Researcher: What is the target, and where does the binder sit?

Modeller: The target is the response regulatory domain of MoxX, a methanol utilization control protein from Paracoccus denitrificans. The binder, a nanobody, covers a strand and its neighbouring helices and loops. All structures and binding effects here are computed predictions, not measurements.

Researcher: The target sequence is: QILIVDDHPVVAEGWGRIIRTKTACEIASAPSASEGWRAWRQARPDLMVVDLSIGRNKIAGIRLIERLRRVDPDLPILVFTMHRSPVLARRALMFGANGIINKDSPPAEICAAFTEVA

The starting nanobody, numbered sequentially rather than by an antibody scheme, is: EVQLVESGGRLVRTGGSLRLSCAASGYTFRFNAMGWFRQAPGKEREVVAAITPSGGSTWYADSVKGRFTISRDNAKNTVYLQMNSLKPEDTAVYYCARSLYVTVSEPTEEWFGYWGQGTQVTVSS

How do they meet?

Modeller: In the binder's CDR3 loop, Leu100 and Val102 form backbone hydrogen bonds with target Ile100. In CDR1, Phe31 rests against target Pro76, Asn98 and Val117, while Asn32 bonds to that asparagine's backbone. Binder Ser54 and Ser105 hydrogen-bond to target Glu116 and Glu109, respectively. Each trial alters the best binder so far, called the reference.

Researcher: What comes of threonine 103 to asparagine with phenylalanine 112 to arginine?

Modeller: The variant ranks lower than the start, which remains the reference. Thr103 lies against target Glu109, and Phe112 grazes target Arg90. A new arginine might repel that one, but the variant has no reliable pose, and neither replacement is isolated.

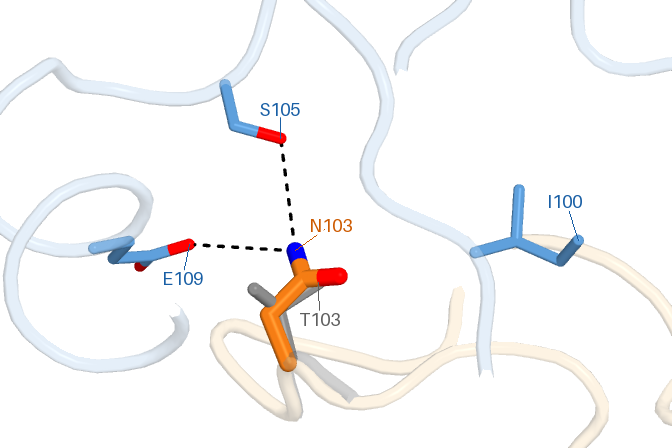
Binder threonine 103 to asparagine near target Ile100, Ser105 and Glu109, with the old side chain gray, the new orange and target residues blue. Dashes in these pictures mark polar contacts in a single prediction; the discussion ignores those that don't recur across predictions.

Researcher: And serine 54 to asparagine with valine 102 to isoleucine?

Modeller: Predicted affinity falls, so neither is kept. Ser54 bonds to target Glu116, and Val102 fits against target Gly99, Ile101 and Ala113. Either larger side chain could crowd its site, though the variant's placement is too uncertain to tell.

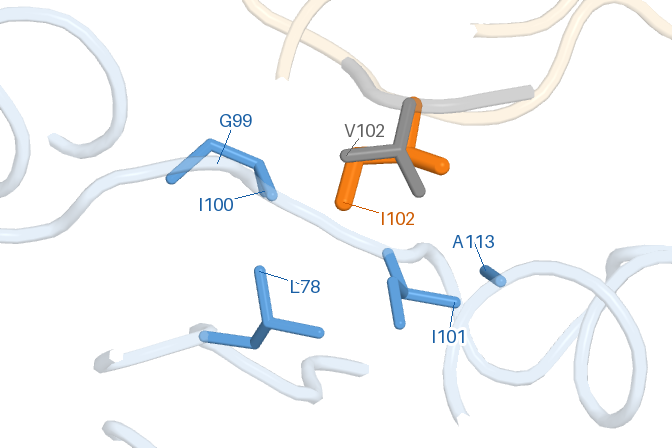
Binder valine 102 to isoleucine, with target Gly99, Ile100, Ile101 and Ala113.

Researcher: What about arginine 30 to phenylalanine with serine 54 to leucine?

Modeller: The predicted effect is negative, and the reference stands. Arg30 has no stable target contact to lose, whereas leucine cannot reproduce the hydrogen bond from Ser54 to target Glu116. That is a plausible cost, without a dependable pose to support it.

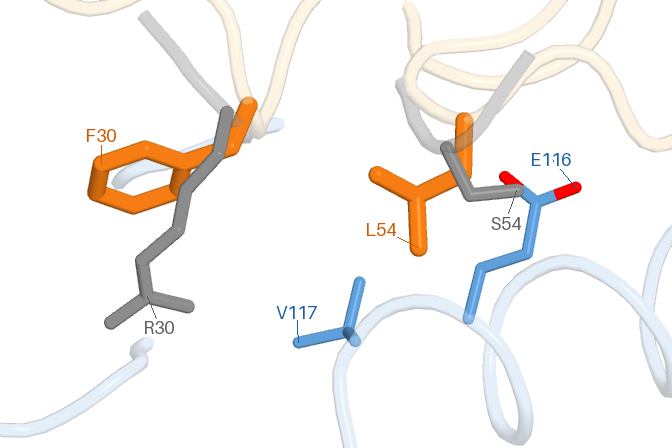
Binder serine 54 to leucine and arginine 30 to phenylalanine, with target Glu116 and Val117.

Researcher: How does threonine 52 to serine with leucine 100 to phenylalanine fare?

Modeller: Computed binding goes up, making this the reference. Like leucine, Phe100 contacts target Pro86, Ala89, Arg90 and Leu93 and bonds to the backbone of target Ile100. Position 52 loses a faint contact with target Glu116, and Val102 loses target Gly99. The aromatic ring may fill the largely nonpolar helical patch better, but the serine could also contribute.

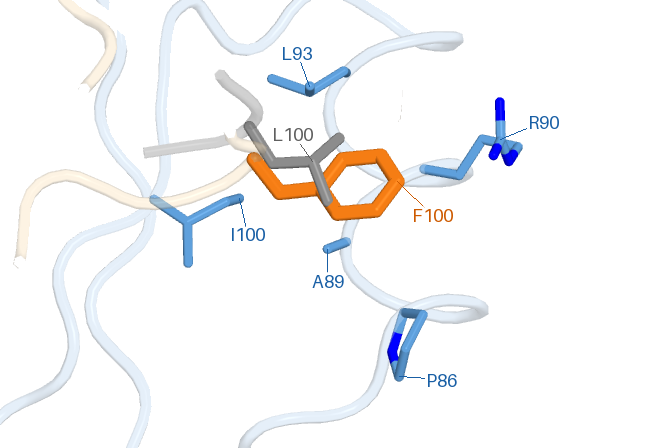
Binder leucine 100 to phenylalanine, with target Pro86, Ala89, Arg90 and Leu93.

Researcher: What does tryptophan 111 to glutamate do?

Modeller: Predicted affinity is about the same, so the reference is unchanged. Packing against target Arg84 gives way to a salt bridge with it. The charge pairing may simply offset the lost aromatic contact.

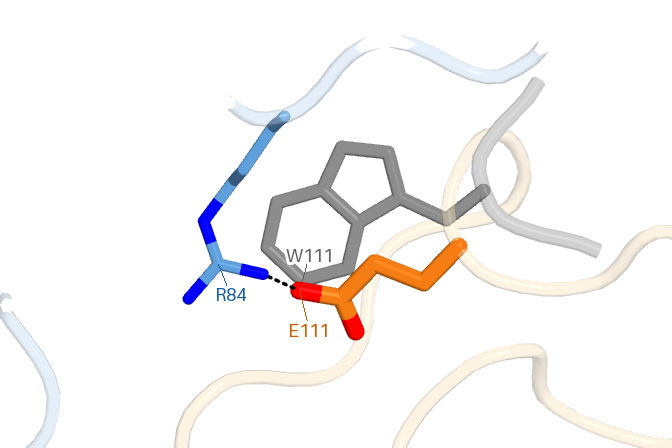
Binder tryptophan 111 to glutamate, with target Arg84.

Researcher: And asparagine 32 to tyrosine with tyrosine 114 to isoleucine?

Modeller: This ranks far lower and is dropped. In the reference, Asn32 brushes target Asn98 and Gly99, and Tyr114 leans on target Leu93. Added bulk at 32 or a missing ring at 114 could be responsible, but the variant cannot be placed reliably.

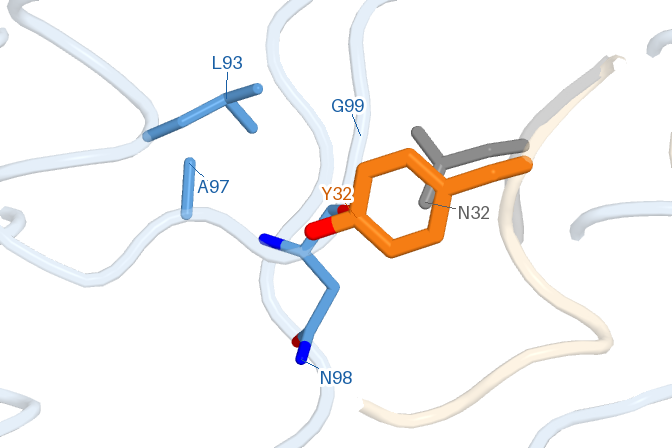
Binder asparagine 32 to tyrosine, laid onto the earlier design's pose, with target Leu93, Asn98 and Gly99.

Researcher: What happens with threonine 103 to tryptophan?

Modeller: Predicted affinity rises, and the replacement joins the reference. Threonine hydrogen-bonds to target Arg84 and touches target Ser105; tryptophan instead lies against target Glu109. Binder Pro53 also gains contact with target Glu116, and Val102 with target Val117. The benefit may therefore come from how the whole binder settles, as well as from the broad ring.

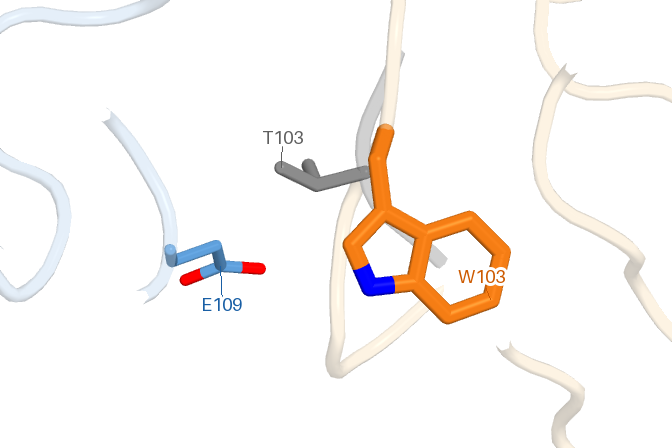
Binder threonine 103 to tryptophan beside target Glu109, with the old binder laid onto the new pose.

Researcher: How about arginine 98 to tyrosine?

Modeller: Computed binding goes down sharply, so arginine stays. Its hydrogen bond to the backbone of target Asn98 gives way to a glancing contact, and binder Tyr114 loses target Leu93. The rigid ring probably cannot match arginine's reach and may disturb the neighbouring loop.

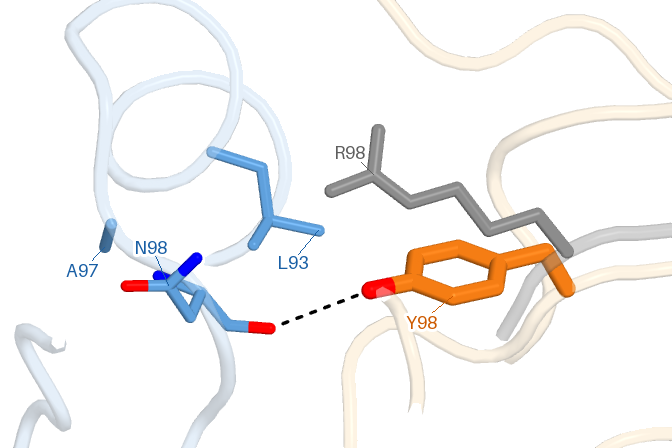
Binder arginine 98 to tyrosine, with target Leu93, Ala97 and Asn98.

Researcher: What of threonine 28 to proline with tryptophan 111 to glutamate?

Modeller: The pair ranks higher and becomes the reference. Position 28 only skims target Asn98 before and after. Glu111 gives up tryptophan's packing with target Arg84 without finding a steady partner, and binder Arg98 loses its bond to target Asn98. These contacts do not explain the gain. Proline may stiffen CDR1, and Glu111 alone is neutral in the earlier trial, but the background differs, so credit remains uncertain.

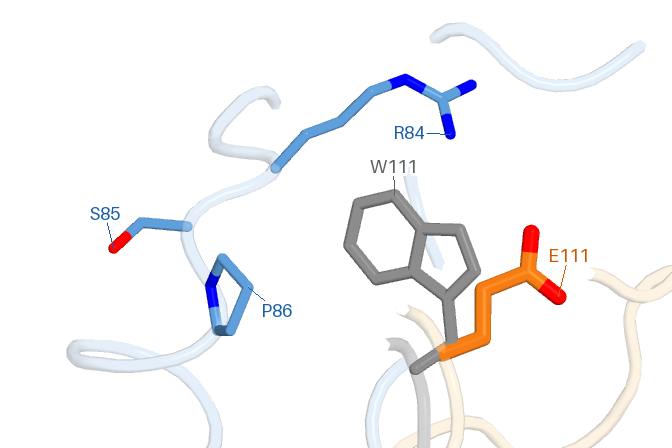
Binder tryptophan 111 to glutamate, with target Arg84, Ser85 and Pro86.

Researcher: And asparagine 32 to serine with valine 104 to tyrosine?

Modeller: The predicted effect is strongly negative; neither is kept. Ser32 loses asparagine's bond to the backbone of target Asn98, and Tyr104 loses valine's light touch on target Glu109. Contacts with target Glu116 and Val117 also drop away. New ones, including a bond from binder Ser57 to target Glu109, apparently fail to compensate.

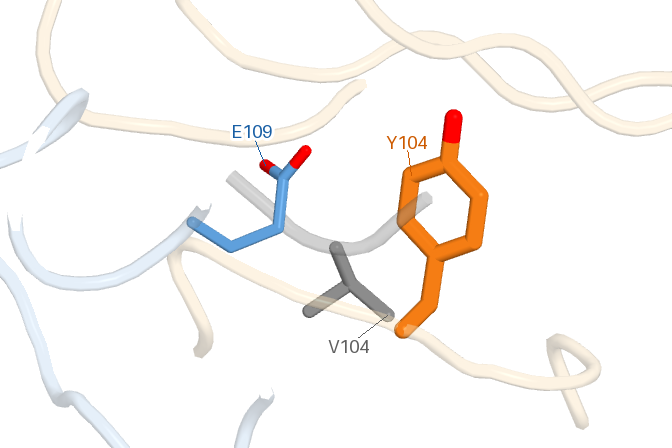
Binder valine 104 to tyrosine, with target Glu109.

Researcher: What follows from phenylalanine 100 to leucine with valine 102 to isoleucine?

Modeller: Predicted affinity is far lower, and the reference holds. Leu100 still meets the helical patch but lacks the backbone bond to target Ile100. Ile102 keeps its own backbone bond yet loses target Gly99, Ala113 and Val117. The binder shifts, and its residues 52 to 54 lose contacts with target Glu116. Both trials containing Ile102 rank lower, suggesting limited room there, though neither isolates it.

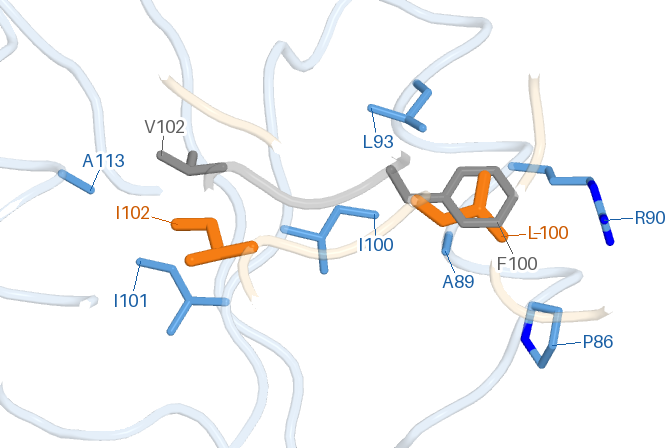
Binder valine 102 to isoleucine and phenylalanine 100 to leucine, with target Pro86, Arg90, Ile100, Ile101 and Ala113.

Researcher: How does valine 102 to lysine with tyrosine 114 to glutamate compare?

Modeller: It ranks much lower and is discarded. Val102 occupies a nonpolar site including target Ile101, Ala113 and Val117, while Tyr114 covers target Leu93. Burying a charge at either site is probably costly, although no trustworthy pose emerges.

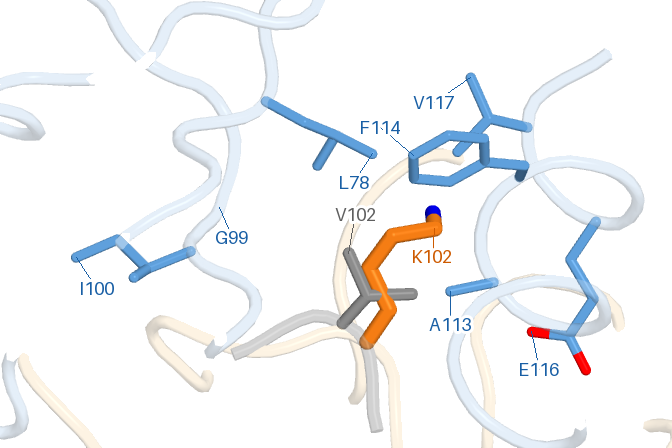
Binder valine 102 to lysine, with target Leu78, Ile100, Ala113 and Val117.

Researcher: What about phenylalanine 31 to methionine?

Modeller: Predicted affinity falls steeply, so phenylalanine remains. Methionine keeps target Val117 but trades target Pro76 and Asn98 for Leu78 and Ala113. Binder Glu111 gains target Arg84, while Val102 loses target Gly99 and Gly113 loses its bond to target Arg90. Both side chains are hydrophobic, so the ring's flat, rigid shape seems to matter.

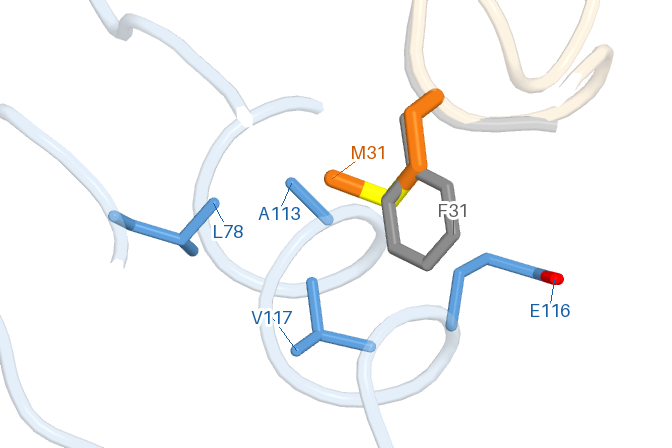
Binder phenylalanine 31 to methionine near target Leu78, Ala113 and Val117, with the old binder laid onto the new pose.

Researcher: And glycine 113 to aspartate?

Modeller: Computed binding goes down a long way, and glycine is retained. Its backbone hydrogen-bonds to target Arg90, whereas aspartate merely grazes target Leu93, forming no salt bridge. Binder Tyr114 loses that leucine, although Phe31 and Trp103 gain contacts elsewhere. The loop may need glycine's small size or backbone freedom.

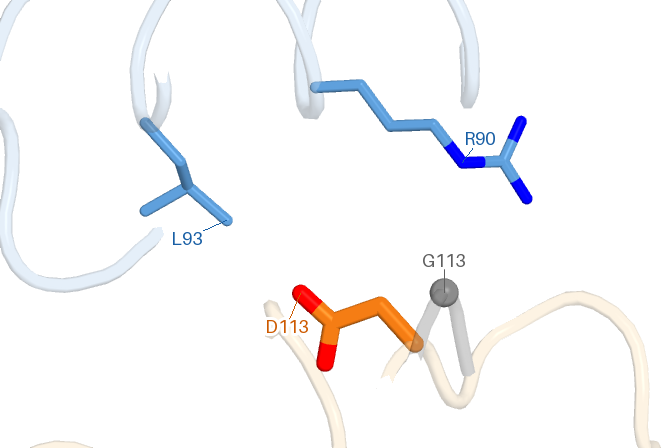
Binder glycine 113 to aspartate, with target Arg90 and Leu93.

Researcher: What does asparagine 32 to methionine do?

Modeller: Predicted affinity is much lower, leaving the reference in place. The bond to the backbone of target Asn98 disappears, and methionine finds no lasting contact. Binder Arg98 regains a bond to that backbone, apparently an inadequate substitute. With the tyrosine and serine trials, this suggests that position 32 suits a compact amide.

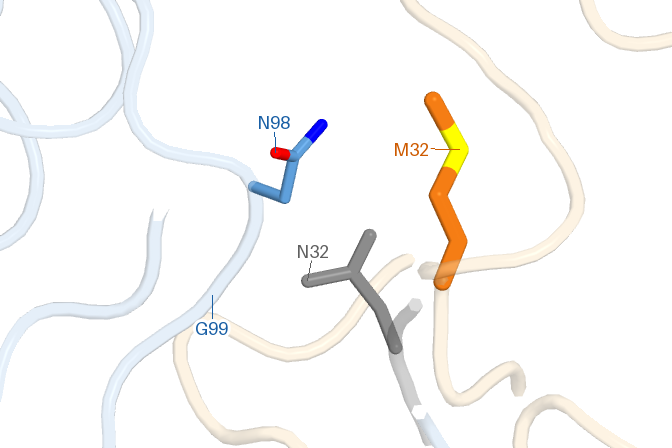
Binder asparagine 32 to methionine, with target Asn98 and Gly99.

Researcher: Which design is best overall?

Modeller: The one carrying Pro28, Ser52, Phe100, Trp103 and Glu111. It ranks far higher than the start, and its interface is predicted with confidence. Its sequence is: EVQLVESGGRLVRTGGSLRLSCAASGYPFRFNAMGWFRQAPGKEREVVAAISPSGGSTWYADSVKGRFTISRDNAKNTVYLQMNSLKPEDTAVYYCARSFYVWVSEPTEEEFGYWGQGTQVTVSS

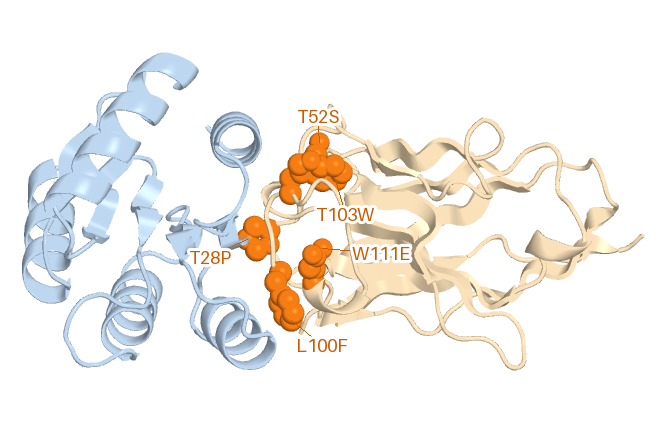
The final complex, with the target pale blue, the binder pale orange and side chains that differ from the start as orange spheres.

Researcher: What does this target want from a binder?

Modeller: The predictions favor a CDR3 that pairs its backbone with target Ile100, placing phenylalanine at 100 against the helix and a compact valine at 102 against target Ile101, Ala113 and Val117. Glycine at 113 and tyrosine at 114 engage target Arg90 and Leu93. Tryptophan is favored at 103, though it makes no steady contact in the final complex.

In CDR1, they favor an aromatic ring at 31 and asparagine at 32, bonded to the backbone of target Asn98. Small hydroxyl side chains suit the target's glutamates: Ser52 and Ser54 for target Glu116, and binder Ser105 for target Glu109.

They disfavor methionine at 31 or 32, tyrosine at 98 and aspartate at 113. Less certainly, because those replacements come in pairs, they also argue against larger side chains at 54 or 102 and charges at 102 or 114.